The starting design is a 122-residue nanobody, modelled against a helix and a neighbouring strand of a ferredoxin from Eubacteriales. All structures and binding effects here are computed predictions rather than lab measurements.

The target: MKTLAELAEIREKNKNKIALRHGLNNIRIVVGMGTCGIAAGARDVLGTFVDEINGTDLIETVTVTQSGCMGDCENEPVVQIIMPEKETVTYVHMNADKAKEVVSQHIKGGCPVAEYMKK

The starting nanobody: QVQLQESGGGLVQAGGSLRLSCAASGNIFFILLMGWYRQAPGKERELVAGITSRGRTNYADSVKGRFTISRDNAKNTVYLQMNSLKPEDTAVYYCAVSLRVRGYGGLEYEYWGQGTQVTVSS

Predicted structure:
């Protein structure tokens, strides 16, 4: 019969494997691709995130995705950063240069860029 | 539900050229990654070339300088210009695309074409 300590160790190892399998240690960048967003440059924002992550170690932990209209046309391009166990950060009026700064300061540095956040 | 239609394969003599095309259709917001893979008989499928939506490219060492990947974002179409073809380039060539980026690029492509045969004779 396993001790309580041994059972806790097994449980913790399995918890980590399940989290990794389900992508819970994964950072997600989501760019809104509604009609208003595309007209405001959302494709360029999306492509910039891809280029900033591709060819770096971030490719192993960051997923870049797109969504339909986020229902916030006046604020587009809209970007959401979703990190495990943290509140979703929403950035507004994004462009390529701001996307580079978000990768550097927020994705790599762990510090949201307060200036670009939705109020 | 992205459908891929490849074209441009065929038989060509060594030293010749072919241009492959692949058009994507379906429920598409924006294609982030496009690429070409090939599989020769008895070999593993391998990346030939990839291209991002902003035009950043990568090539297998065996084709660098001879093959050129390009894309037309308005048509959701990717091209592979193959010059100075060699018998070792003989393979089925597959188009692949992805609407997202995750992990090691080429092996994470979401949608694949049926393949087009390229045969290079001596």
């Amino acid at each position: 019969m396993k001790t309580l300590a041994e059972l806790a160790e097994i449980r913790e190892k399995n918890k980590n494997k399940i989290a990794l399998r389900h992508g819970l240690n994964n950072i997600r960048i989501v760019v809104g691709m509604g009609t208003c967003g595309i007209a405001a440059g959302a494709r360029d924002v999306l492509g910039t995130f891809v280029d900033e992550i591709n060819g770096t170690d971030l490719i192993e932990t960051v997923t870049v995705t797109q969504s339909g209209c986020m229902g916030d046309c006046e604020n587009e391009p809209v970007v959401q950063i979703i990190m495990p166990e943290k509140e979703t950060v929403t950035y507004v009026h994004m462009n390529a240069d701001k996307a580079k700064e978000v990768v550097s300061q927020h994705i790599k540095g762990g510090c949201p860029v307060a200036e670009y956040m939705k109020k | 539900q992205v459908q891929l239609q490849e074209s441009g394969g065929g038989l060509v003599q060594a030293g010749g050229s072919l241009r492959l095309s692949c058009a994507a259709s379906g429920n598409i917001f924006f294609i982030l990654l496009m690429g070409w893979y090939r599989q020769a008989p008895g070999k593993e499928r391998e990346l030939v070339a990839g291209i991002t939506s902003r035009g950043r490219t990568n090539y297998a060492d065996s084709v660098k300088g001879r093959f050129t990947i390009s894309r037309d974002n308005a048509k959701n179409t990717v091209y592979l210009q193959m010059n100075s073809l060699k018998p070792e380039d003989t393979a089925v060539y597959y188009c692949a695309v992805s609407l997202r980026v995750r992990g090691y690029g080429g092996l994470e492509y979401e949608y694949w074409g049926q393949g087009t045969q390229v045969t290079v004779s001596s």

Residues are numbered sequentially along each chain, not by an antibody scheme. In the binder's CDR1 loop, F29 lies against target Q66, S67 and G68, F30 against M33 and R43, and L32 against L46 and V50. In CDR2, T52, R54 and R56 gather around D51 on the target's helix. CDR3 follows the strand, where binder L99 and V101 hydrogen-bond to target Q66 and V64. Each mutant is compared with its parent sequence, the best design so far.

Is the R54N mutant predicted to bind more strongly or more weakly than the parent sequence?

Result: Neither, they are about on par. Binder R54 forms salt bridges with target D44 and D51 and a hydrogen bond to T48. Asparagine gives these up but hydrogen-bonds to D51 and the G47 backbone, which may compensate. The parent sequence keeps R54.

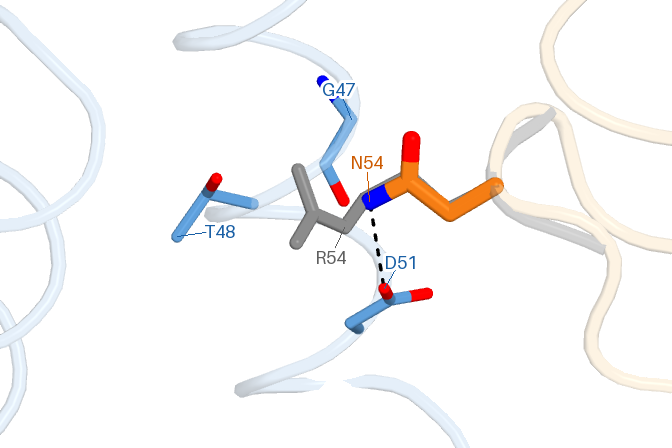
R54N beside target G47, T48 and D51, with the old side chain in gray, the new one in orange and target residues in blue. In every panel, a dashed line is a polar contact in that particular model; some don't hold up in repeat predictions, and the text doesn't count them.

Which way does predicted binding move with R54I?

Result: Sharply downward. The mutant has no reliable modelled position on the target. Isoleucine can make neither arginine's salt bridges nor asparagine's hydrogen bonds, so this acidic stretch of helix seems to need a polar partner.

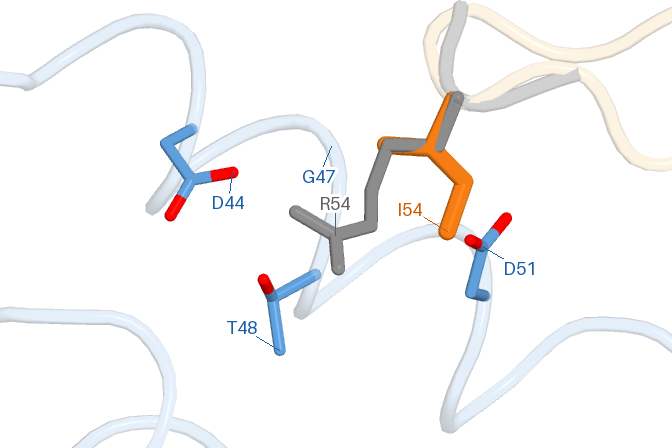
R54I overlaid on the parent's pose, with target D44, G47, T48 and D51.

What is the predicted binding consequence of R54N/G103D?

Result: Decline, and a large one, leaving no dependable pose. R54N alone is about neutral, which points to G103D or the combination. Binder G103 only grazes target I59, and an aspartate there might be repelled by the adjacent E60 or restrict the loop's shape.

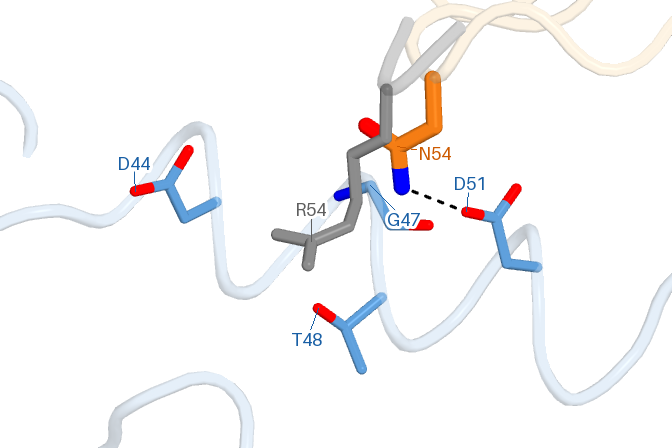
The R54N mutation of this pair, with target D44, G47, T48 and D51.

Can V101E/G103S be expected to help engage the target?

Result: No, it is predicted to be very detrimental. Binder V101 normally nestles against target V50 and V64, and the mutant cannot be placed with confidence. Burying a charge between those valines is a plausible cause, though the serine may contribute.

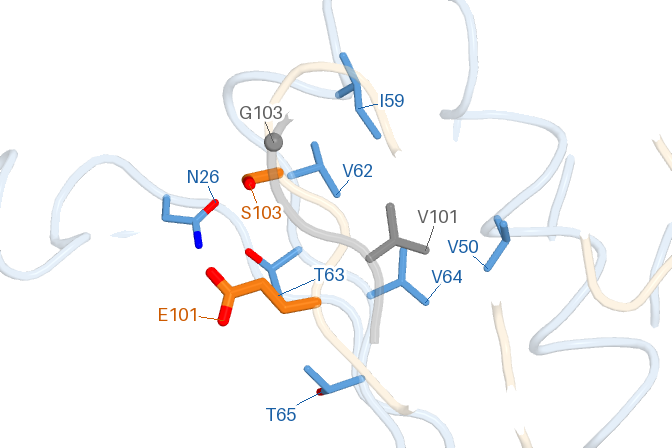
V101E/G103S overlaid on the parent's pose, near target V50, I59 and V62 through T65.

Does R56K/N58R make a stronger or weaker predicted binder?

Result: Much stronger. The contacts don't explain it: binder K56 still touches target D51 but loses arginine's hydrogen bond to that residue's backbone, and position 58 has no steady contact before or after. Added positive charge may suit the acidic surface, but neither mutation can take the credit alone. Both join the parent sequence.

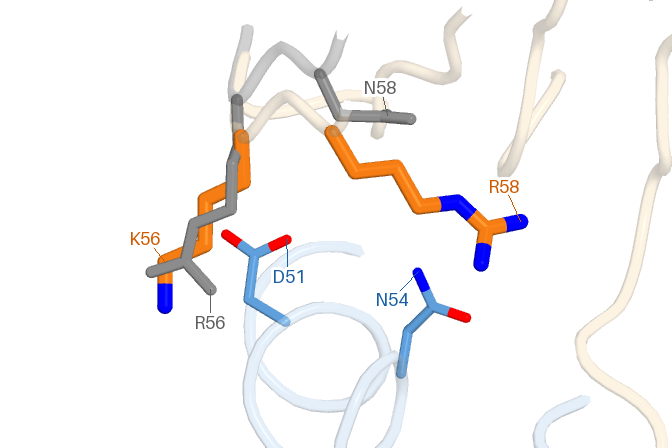
R56K/N58R with target D51 and N54.

In which direction does R100Y shift computed binding?

Result: Downward. Both arginine and tyrosine lean on target T65, and binder G103 even gains a backbone hydrogen bond with target V62. The contacts offer no clear cause, though losing a positive charge may matter.

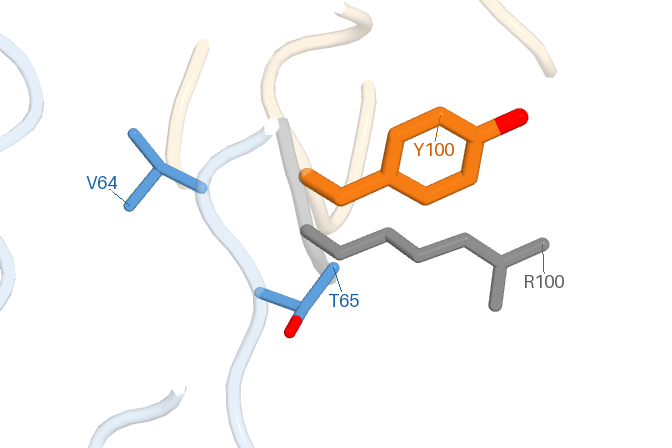
R100Y beside target V64 and T65.

What verdict describes the predicted effect of R100D on binding?

Result: Decline. Aspartate also keeps the contact with target T65, but binder F29 loses its hold on target Q66, S67 and G68. With two different replacements faring worse, arginine appears to offer something beyond touching T65, perhaps its charge.

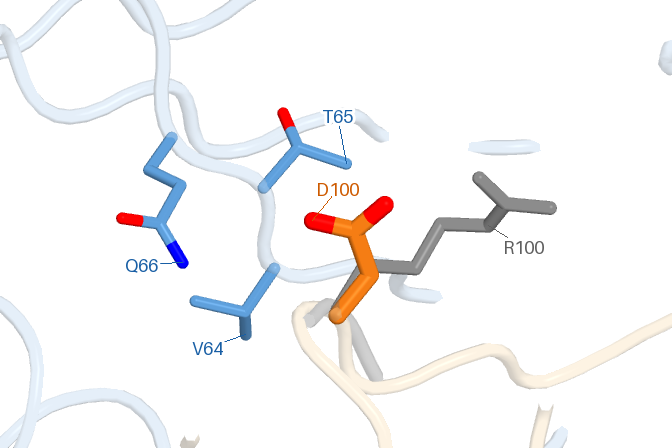
R100D beside target V64, T65 and Q66.

Is K56G/G103R predicted to benefit binding?

Result: No, it is detrimental. Binder R103 trades glycine's backbone hydrogen bond to target T63 for contact with I59 and a salt bridge to E60, while binder R102 now reaches T63. Meanwhile, glycine at 56 loses touch with target D51. That loss may outweigh the additions, or the loop may need glycine's flexibility at 103; the pair leaves this open.

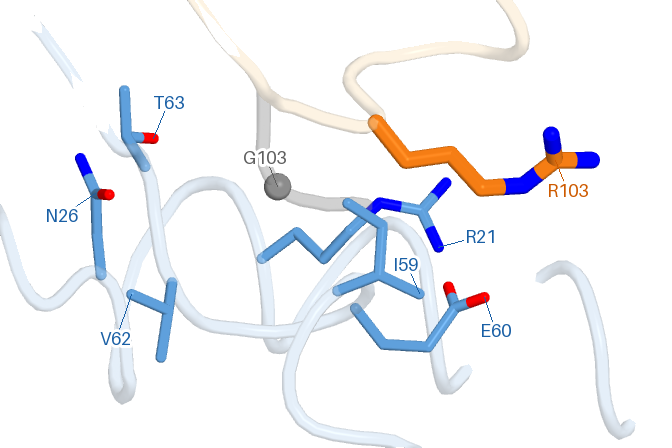
The G103R mutation of this pair, with target residues including I59, E60, V62 and T63.

Should we expect F30L/R100Y to bind more or less tightly than the parent sequence?

Result: Less tightly, by prediction. Leucine at binder position 30 keeps the contact with target R43 and the backbone hydrogen bond to Q66, but exchanges M33 for L46. Binder Y100 still meets target T65. Since R100Y is unfavorable alone, we learn only that F30L does not rescue it.

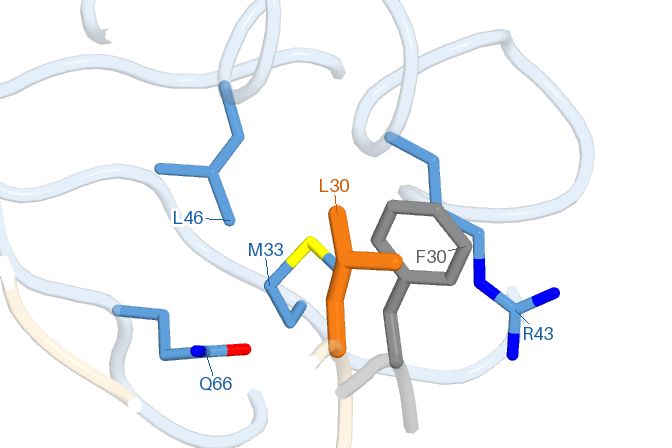
The F30L mutation of this pair, with target M33, R43, L46 and Q66.

Where does L32Y/V101G take modelled binding?

Result: Steeply downward, with no trustworthy pose. In the parent sequence, binder L32 and V101 together cover a hydrophobic patch of target L46, V50, I59 and V64. Tyrosine may crowd that patch while glycine leaves a hole, and either could be responsible.

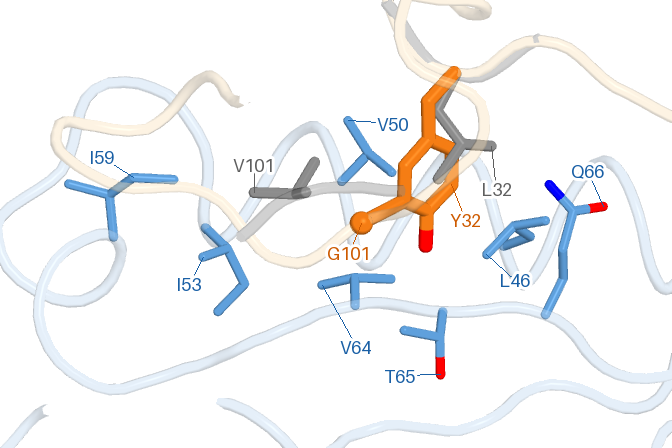
L32Y/V101G overlaid on the parent's pose, with target residues including L46, V50, I59 and V64.

What does T52H do to predicted binding?

Result: Decline, by a wide margin. Binder T52 rests against target V50 and hydrogen-bonds to D51, whereas histidine only brushes them. Binder K56 also loses target D51, and binder V101 loses its packing against target V64. The ring is probably too bulky, disturbing contacts in two loops.

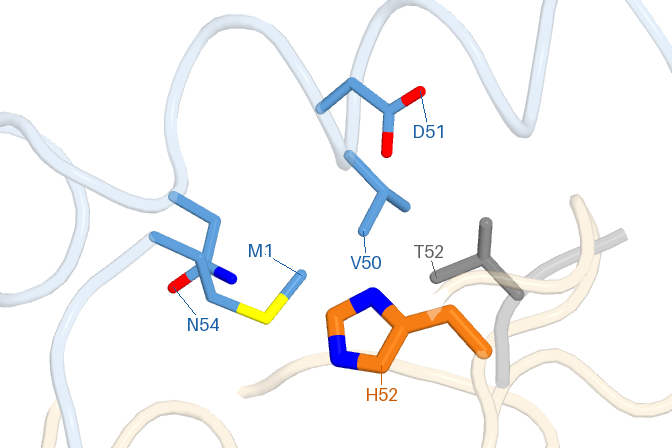
T52H with target M1, V50, D51 and N54.

Does T52N count as beneficial for predicted binding?

Result: No, it is detrimental. Asparagine makes no lasting contact with the target, and binder K56 again lets go of target D51. Polarity alone seems insufficient: threonine offers a methyl group suited to target V50 and a hydroxyl suited to D51, all in a compact side chain.

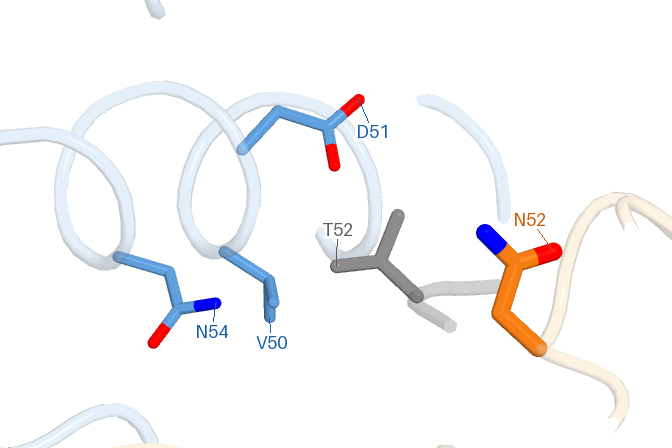
T52N with target V50, D51 and N54.

Is the R58D mutant computed to be a stronger or weaker binder?

Result: Weaker. Neither side chain touches the target consistently, and binder K56 actually gains a hydrogen bond to the backbone of target N54. Direct contacts don't account for the drop. Longer-range electrostatics could, which would also fit the gain seen when binder R58 arrives alongside K56.

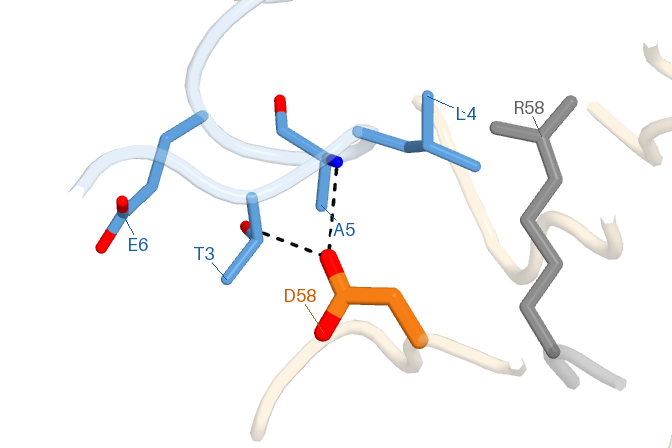
R58D with target T3, L4, A5 and E6.

Which way does predicted binding go with L32N?

Result: Far downward. Binder L32 sits against target L46 and V50, and with asparagine in its place the nanobody finds no convincing position on the target. The two side chains are similar in size, so the likely problem is chemistry: a polar amide gives up hydrophobic contact and finds no hydrogen-bonding partner in those greasy target side chains.

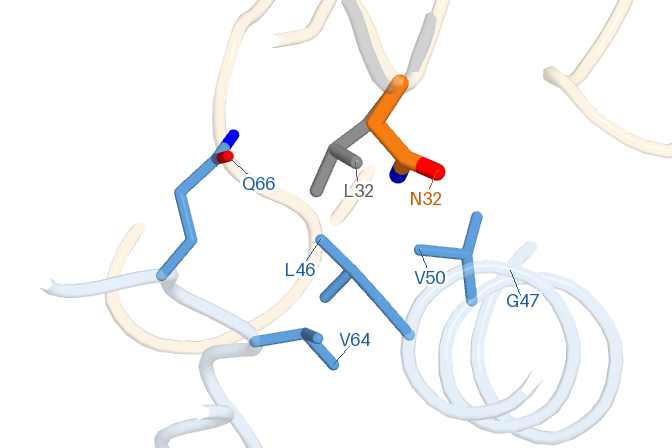
L32N overlaid on the parent's pose, with target L46, G47, V50, V64 and Q66.

What verdict sums up the expected effect of S53L on binding?

Result: Improvement. Serine at binder position 53 only skims target G47. Leucine settles against both L46 and G47, and binder F30 now reaches target L46 too. Because G47 has no side chain, it likely leaves room for leucine to lie close to the helix and extend the hydrophobic contact. S53L is kept.

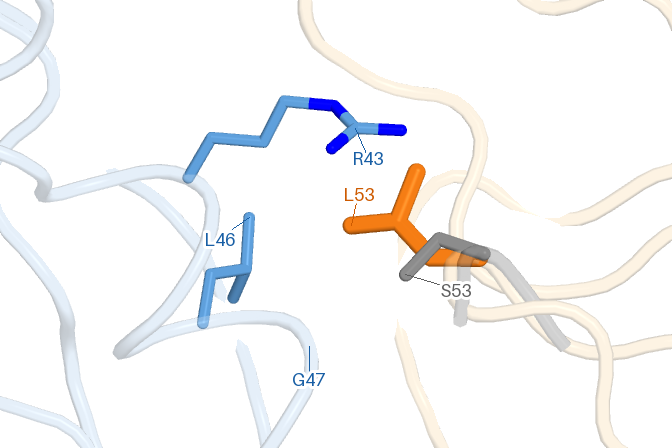
S53L beside target R43, L46 and G47.

The best design overall carries S53L/R56K/N58R. It is predicted to bind far better than the starting nanobody, and its interface is modelled with confidence.

The final nanobody: QVQLQESGGGLVQAGGSLRLSCAASGNIFFILLMGWYRQAPGKERELVAGITLRGKTRYADSVKGRFTISRDNAKNTVYLQMNSLKPEDTAVYYCAVSLRVRGYGGLEYEYWGQGTQVTVSS

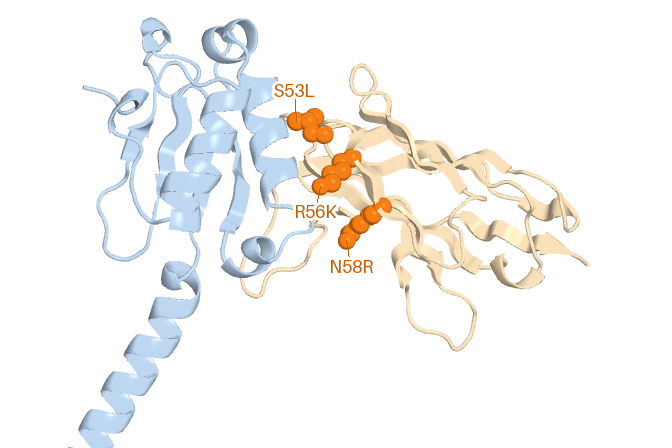
The whole final complex, with the target in pale blue, the binder in pale orange and the S53L/R56K/N58R side chains as orange spheres.

The predictions favor a binder that covers the target's hydrophobic patch of L46, V50, I59 and V64 with aliphatic side chains: leucine at binder positions 32 and 53, and valine at 101. Single mutations support both leucines, while the evidence for valine comes only from pairs. Binder F29 and F30 extend the contact surface, and the backbones of binder F30, L99, V101 and G103 hydrogen-bond along the target's strand at T63, V64 and Q66.

Around the acidic part of the target's helix, the predictions favor polar partners. That means a compact threonine at binder position 52 and a hydrogen-bond donor at 54, where arginine and asparagine do about equally well. Lysine at 56 and arginine at 58 are favored as a pair, and arginine outperforms both alternatives tried at 100, perhaps because positive charge helps even without a direct salt bridge.

The predictions argue against a polar residue at binder position 32, a hydrophobic one at 54, larger side chains at 52 and added negative charge in CDR2 or CDR3. Glycine looks safest at 103, though it is never changed on its own. A new contact is also no guarantee of progress, since several mutants gain a hydrogen bond or salt bridge and are still predicted to bind more weakly.